# Substitutions in a minibinder against alpha-ribazole phosphatase

The target was alpha-ribazole phosphatase from Cytophagales.

Target sequence: MEIYLIRHTAVQAPGICYGHYDVPLADTFTAEVAQLRPKLPPPPYRVFSSPALRCQALAETVATEILPDERLREMNFGTWENRLWAELPSAETAPWMADYVTLAPPQGETFGAVQQRAAAFLDELTATAAEEPTLVFTHGGTIRALVCHCLEIPLRNAFRMQIDYASVTKLQLQHGRWQLVFLNK

Starting binder sequence: MISREEYEKELEELAKGLKDESRKFQIKIFLNMYESIDSLDELREYFDRLKGFPSLSDFLQFLEDFQ

Predicted complex (target, then binder):
Amino acid sequence: MEIYLIRHTAVQAPGICYGHYDVPLADTFTAEVAQLRPKLPPPPYRVFSSPALRCQALAETVATEILPDERLREMNFGTWENRLWAELPSAETAPWMADYVTLAPPQGETFGAVQQRAAAFLDELTATAAEEPTLVFTHGGTIRALVCHCLEIPLRNAFRMQIDYASVTKLQLQHGRWQLVFLNK
Amino acid sequence: MISREEYEKELEELAKGLKDESRKFQIKIFLNMYESIDSLDELREYFDRLKGFPSLSDFLQFLEDFQ
Repeated sequence: MEIYLIRHTAVQAPGICYGHYDVPLADTFTAEVAQLRPKLPPPPYRVFSSPALRCQALAETVATEILPDERLREMNFGTWENRLWAELPSAETAPWMADYVTLAPPQGETFGAVQQRAAAFLDELTATAAEEPTLVFTHGGTIRALVCHCLEIPLRNAFRMQIDYASVTKLQLQHGRWQLVFLNK
Repeated sequence: MISREEYEKELEELAKGLKDESRKFQIKIFLNMYESIDSLDELREYFDRLKGFPSLSDFLQFLEDFQ
């Protein structure tokens, strides 16, 4: 089974915490799509996407049938969303940065919870025994959480991985074992 | 439960090896975290995780890269 994790293209939301909040795309979208397309497998393939508009817009450039799944959303940042990161109080953000796996933004979710719901999606997907490649349009945090799940990397180490806008990360499942084929292409 | 005095003494010890700008930033952050930290072991663990962000701009860059 082959799985391609795709991070959405750049957004026009400088310094904003957005998570579940929908933000406009940057004007580099068409150029990023053109650079992305050669990195994808040829059809036929299945397409799943986070419901976030920034993921849906990218997925629509490569497929007409896109299966949205809420488990593919980025972390819910709760009361921090649609605010400038620089304006958030360090009394809230600093404890979270020290332990975002087990701590949540107020009214948000932990990174552990993000991994749990994203892993449930992936485990369900692998149970269907699909022959064709699967494309998954999602987010930077969610991709890191899935790679950590597949490779049994401690989730607190997730940010040792670089995941750029419009990048592709390929995982494959062979003989019950996940392999990272490439990261952040 | 640790006293603020014990907490501050340990924090000053942990920060000794940092450059002046980073030391000021880390001490300020961790003084604000006192109510969130339950033990000296937890303080040491969180300090180790956060000392890699020596300035506000590094802190904000990490936050922006997350999503």

Nothing was measured experimentally; all structures and outcomes are computational predictions.

## Step 1: L50R and F62I

Together, L50R and F62I were expected to weaken the complex greatly relative to the starting design, which served as the first reference. Binder Leu50, in helix 3, had rested against target Met97 and Ala98, and binder Phe62, in helix 4, against target Met97, Tyr100 and Phe159. The variant could not be placed reliably. A charged arginine may have suited the nonpolar site of Leu50 poorly, but the two effects were not separated.

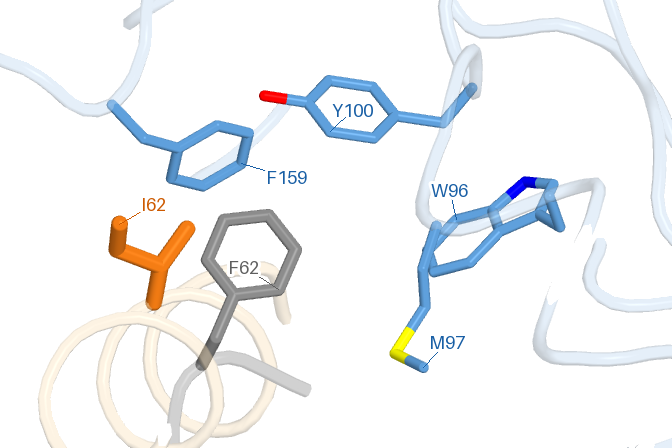
F62I near target Met97, Tyr100 and Phe159, with the old side chain gray, the new one orange and target residues blue. These views use one predicted model apiece and draw its polar contacts as dashes; only those that persist from model to model count as bonds in the text.

## Step 2: L60K and F66M

The L60K/F66M variant's affinity was estimated to be far lower than that of the reference. In helix 4, binder Leu60 had contacted target Trp85 and Ala86. Binder Phe66 had occupied a hydrophobic site formed by target Met75, Phe77, Trp96, Tyr100, Phe111 and Phe159. No dependable binding geometry emerged to show which substitution was responsible, and neither was kept.

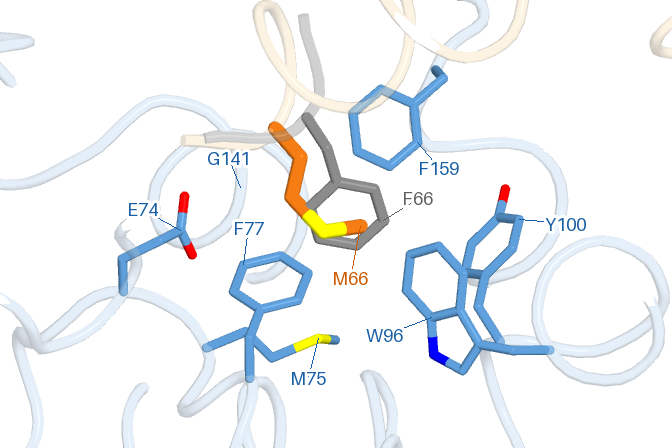
F66M among target residues including Met75, Phe77, Trp96, Tyr100 and Phe159.

## Step 3: F62E, L63R and Q67L

Put simply, F62E, L63R and Q67L were predicted to make the binder stick much less tightly. Binder Phe62 and Leu63 had both touched target Met97, with Leu63 also reaching target Trp85 and Trp96. The binder's terminal Gln67 had hydrogen-bonded to the backbone of target Ile16 and Tyr18, which a leucine side chain cannot do. Either new charges at hydrophobic contacts or the missing amide could have mattered, but the variant's position was uncertain. The reference stood.

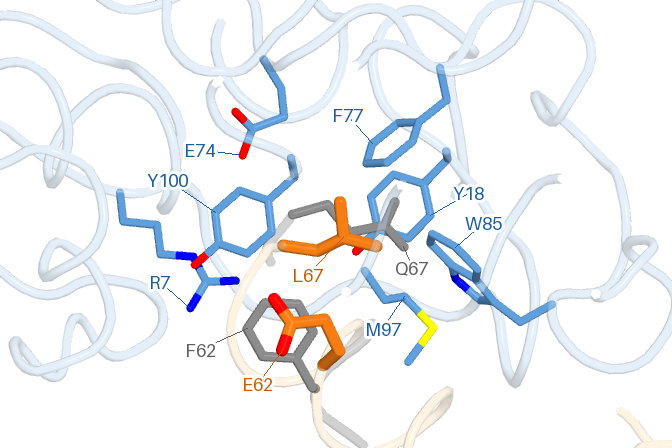
Q67L and F62E with target Arg7, Tyr18, Trp85, Met97 and Tyr100.

## Step 4: M33I, D65S and F66M

M33I, D65S and F66M were expected to destabilize the complex severely and were discarded. Binder Met33, in helix 2, had lain against target Ala94 and Pro95, whereas binder Asp65 had only grazed target Arg7, Arg144 and Phe159. The set added branching at position 33, removed a negative charge near the arginines and took away the Phe66 ring. Without a credible model of the complex, the cause remained open.

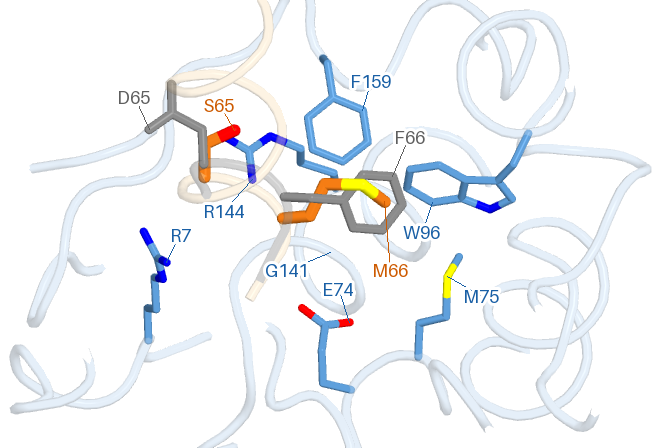
F66M and D65S beside target Arg7, Trp96, Arg144 and Phe159.

## Step 5: I29L, N32Q and F66M

The I29L/N32Q/F66M variant's affinity was estimated to be higher than that of the reference, which it replaced. In helix 2, binder Leu29 preserved the contact with target Ala94, while binder Gln32 only brushed target Ser90 and Ala91, losing the hydrogen bond to Ser90. Binder Met66 retained target Trp96, Tyr100 and Phe159 but gave up the rest of the phenylalanine's site and a backbone hydrogen bond with target Gly141.

These reduced contacts did not explain the gain. F66M had also appeared in the unfavorable sets of steps 2 and 4, suggesting that the accompanying substitutions mattered.

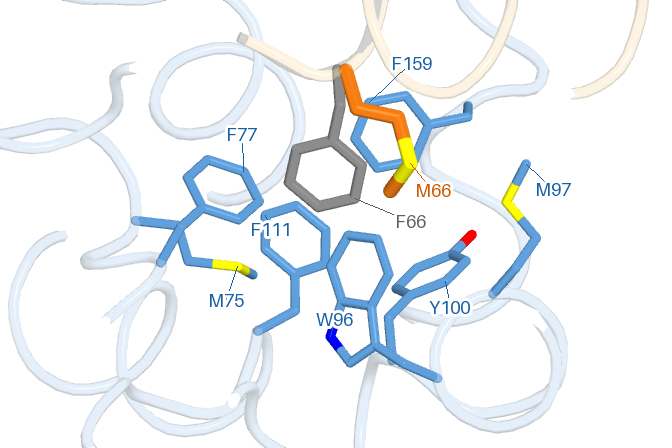
F66M with target Met75, Phe77, Trp96, Tyr100, Phe111 and Phe159.

## Step 6: L60R

In simple terms, L60R made the binder hold the target less tightly in the prediction, and the reference was retained. Binder Leu60 had touched both target Trp85 and Ala86, whereas Arg60 kept only Ala86. Loss of nonpolar contact with the tryptophan ring was a plausible cost in this sequence background.

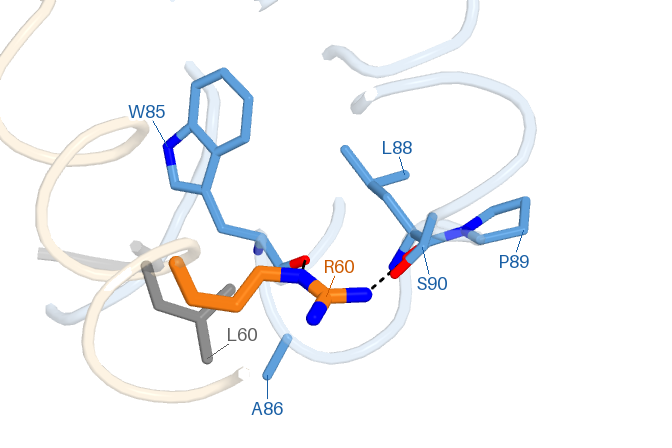
L60R next to target Trp85, Ala86 and Leu88.

## Step 7: F59I, L60F and M66I

Combining F59I, L60F and M66I was expected to weaken the complex sharply. Binder Ile59 kept the phenylalanine's contact with target Met97 but lost Ala94, and binder Phe60 met the same residues as the leucine. Binder Ile66 left target Trp96 and Tyr100, lying instead against Phe159 and Arg144 and hydrogen-bonding to the latter through its backbone.

The salt bridge from binder Arg49 to target Asp99 also disappeared, although other contacts formed. Short, branched isoleucines may have filled these sites poorly, but neither was tested alone. The set was dropped.

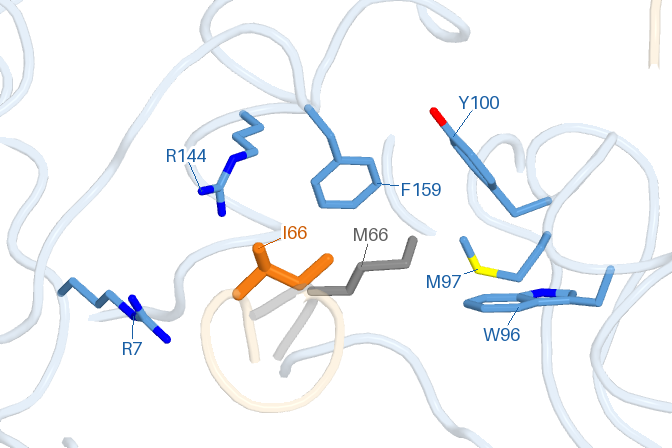
M66I with target Trp96, Tyr100, Arg144 and Phe159.

## Step 8: R49K, E64Q and M66Y

For the R49K/E64Q/M66Y variant, estimated affinity fell far below that of the reference, which stayed in place. Binder Arg49, in helix 3, had hydrogen-bonded to the backbone of target Ala98 and paired with Asp99, while binder Glu64 had touched target Gly15. Lysine preserves charge but not arginine's hydrogen-bonding geometry, and tyrosine would bring a hydroxyl into the aromatic site of Met66. These explanations remained tentative because no reliable bound arrangement was found.

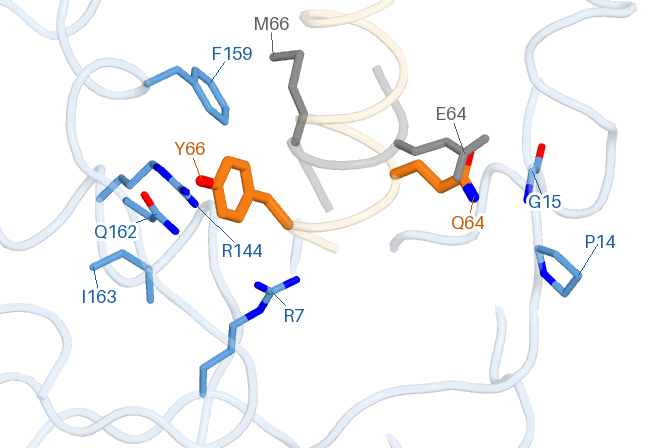
M66Y and E64Q near target Arg7, Gly15, Arg144 and Phe159.

## Step 9: E64K

Put simply, E64K was predicted to loosen the binder's grip drastically, and it was rejected. Binder Glu64 had sat against Gly15 in a target loop; the lysine's contacts could not be established. Because this substitution stood alone, it suggested that a long, positively charged side chain was poorly accommodated here.

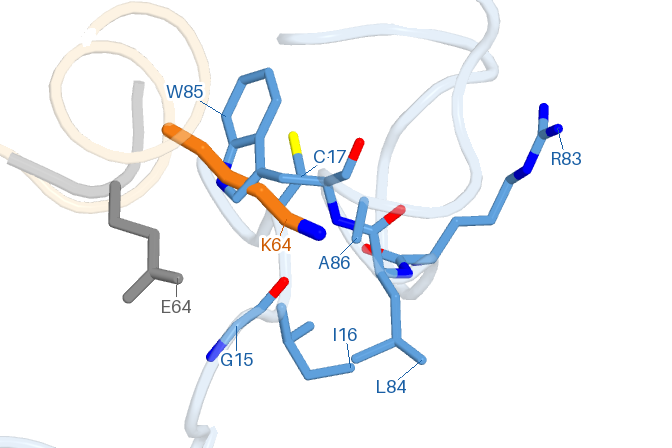
E64K, laid onto the earlier design's pose, near target Gly15, Arg83 and Trp85.

## Step 10: F62E

On its own, F62E was expected to strengthen the complex, and it was carried forward. Binder Glu62 maintained contact with target Met97 but lost the ring's contact with Phe159. Elsewhere, binder Gln67 gained a hydrogen bond to target Trp85, perhaps reflecting a better fit of the chain end. An aromatic residue thus appeared unnecessary at position 62, and the step 3 result more likely reflected L63R, Q67L or the earlier background.

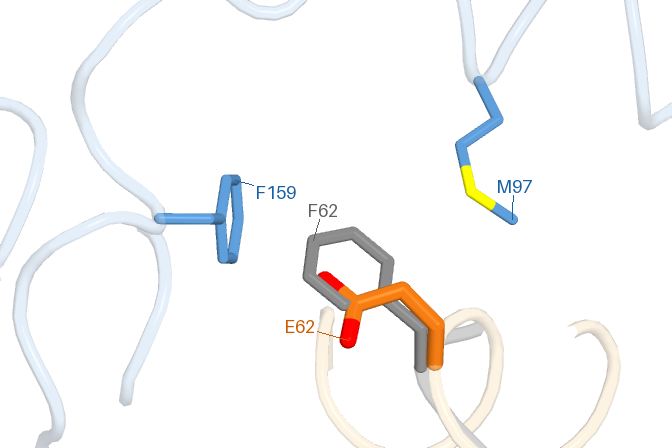
F62E beside target Met97 and Phe159.

## Step 11: P54R and E64A

The P54R/E64A variant's affinity was estimated to be close to that of the reference, and the pair was not adopted. Binder loop position 54 made no persistent target contact as proline or arginine. In the current reference, binder Glu64 hydrogen-bonded to the backbone of target Gly15 and leaned on Trp85, whereas Ala64 merely skimmed Trp85. This tolerance suggested that step 9 had owed more to adding lysine than to removing glutamate.

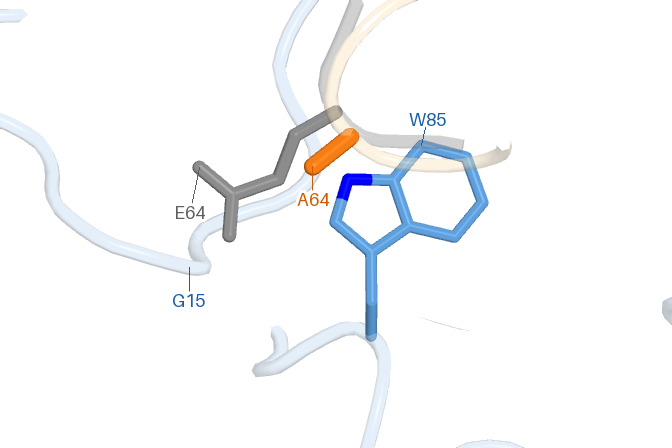
E64A with target Gly15 and Trp85.

## Step 12: L60R and E62A

In plain terms, L60R with E62A was predicted to make the binder stick more tightly, and both entered the reference. Binder Arg60 again lost the leucine's contact with target Trp85, but now hydrogen-bonded to the backbone of Ala86 as well as touching it. Binder Ala62 had only marginal contact with target Met97, and binder Glu64 lost its hydrogen bond to target Gly15.

Since L60R had been unfavorable alongside Phe62 in step 6, a smaller residue at position 62 may have let the arginine settle differently. Alternatively, E62A, never tested alone, may have supplied the gain.

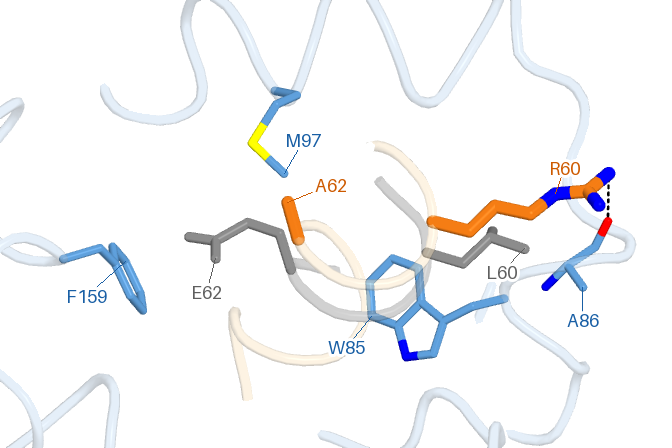
L60R and E62A with target Trp85, Ala86, Met97 and Phe159.

## Step 13: F59Y

F59Y was expected to leave the strength of the complex essentially unchanged, so phenylalanine was retained. Binder Phe59 had lain against Thr93, Ala94 and Met97 on a target helix. Tyr59 still covered Ala94 and Met97 and added hydrogen bonds to Thr93 and the Ala94 backbone. The cost of stripping water from the hydroxyl may have offset these bonds.

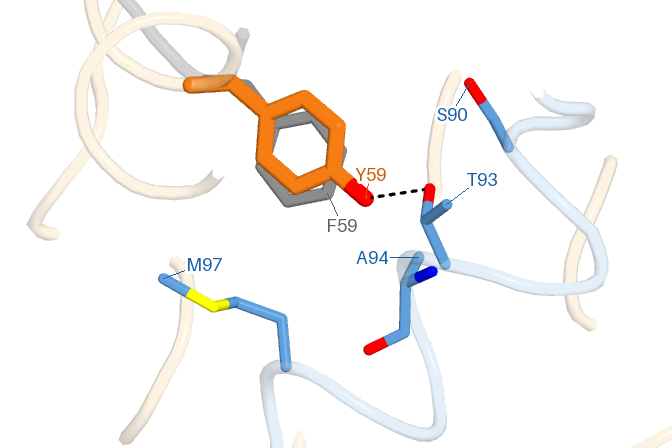
F59Y alongside target Ser90, Thr93, Ala94 and Met97.

## Step 14: E13R, E42Q and S55N

The E13R/E42Q/S55N variant's affinity was estimated to exceed that of the reference, and all three substitutions were kept. These binder positions, in helix 1, helix 3 and a loop respectively, had no lasting contact with the target before or after. The contacts therefore offered no explanation, although a less negative net charge or an effect on the binder's fold was possible.

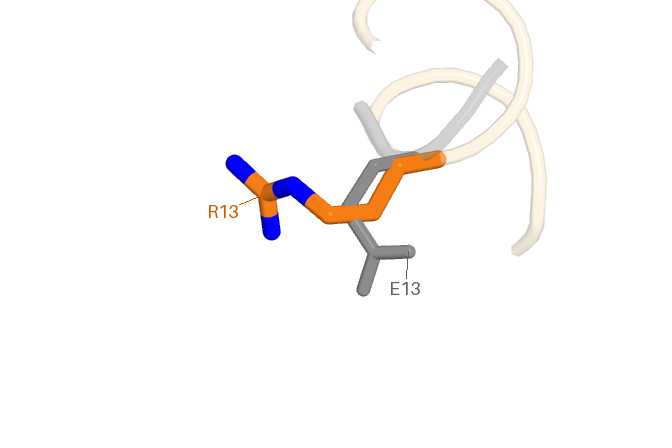
E13R, with no target residue close enough to be drawn.

## Step 15: L50V

Put simply, L50V was predicted to make the binder stick far less tightly, and it was not kept. Binder Val50 touched target Met97 and Ala98, just as Leu50 had, so the contact partners did not account for the drop. The shorter, branched valine may have packed less snugly or destabilized helix 3. A preference for leucine was also consistent with step 1, where arginine had occupied this position.

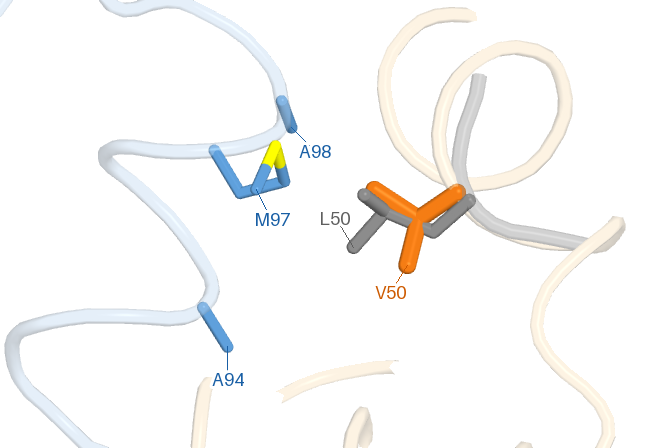
L50V facing target Ala94, Met97 and Ala98.

## Final design and target preferences

The best design came from step 14 and was predicted to bind far better than the start. It carried E13R, I29L, N32Q, E42Q, S55N, L60R, F62A (by way of glutamate) and F66M.

Final binder sequence: MISREEYEKELERLAKGLKDESRKFQIKLFLQMYESIDSLDQLREYFDRLKGFPNLSDFRQALEDMQ

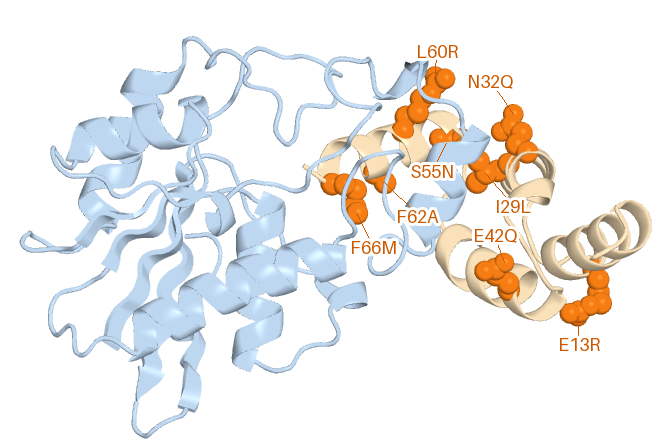
The whole final complex, with the target pale blue, the binder pale orange and side chains that differ from the start as orange spheres.

The predictions favored largely nonpolar coverage of the target helix from Ala94 to Ala98, supplied by binder Leu29, Met33, Tyr46, Leu50, Phe59 and Leu63. Leucine was preferred at position 50, while position 59 accepted phenylalanine or tyrosine. A flexible, hydrophobic methionine at binder position 66 met target Trp96, Met97, Tyr100 and Phe159, although its success depended on the accompanying substitutions.

Polar contacts bordered this patch. Binder Tyr46 and Arg49 engaged target Asp99, and binder Gln67 hydrogen-bonded to target Arg7, Ile16, Tyr18 and Trp85. Binder Arg60 bonded to the backbone of target Ala86, but was favored only together with a small alanine at position 62.

The predictions argued most directly against valine at binder position 50 and lysine at 64. Arginine at 50 or 63, isoleucine at 59, isoleucine or tyrosine at 66 and leucine at 67 also warranted caution, though each appeared only in combination with other substitutions.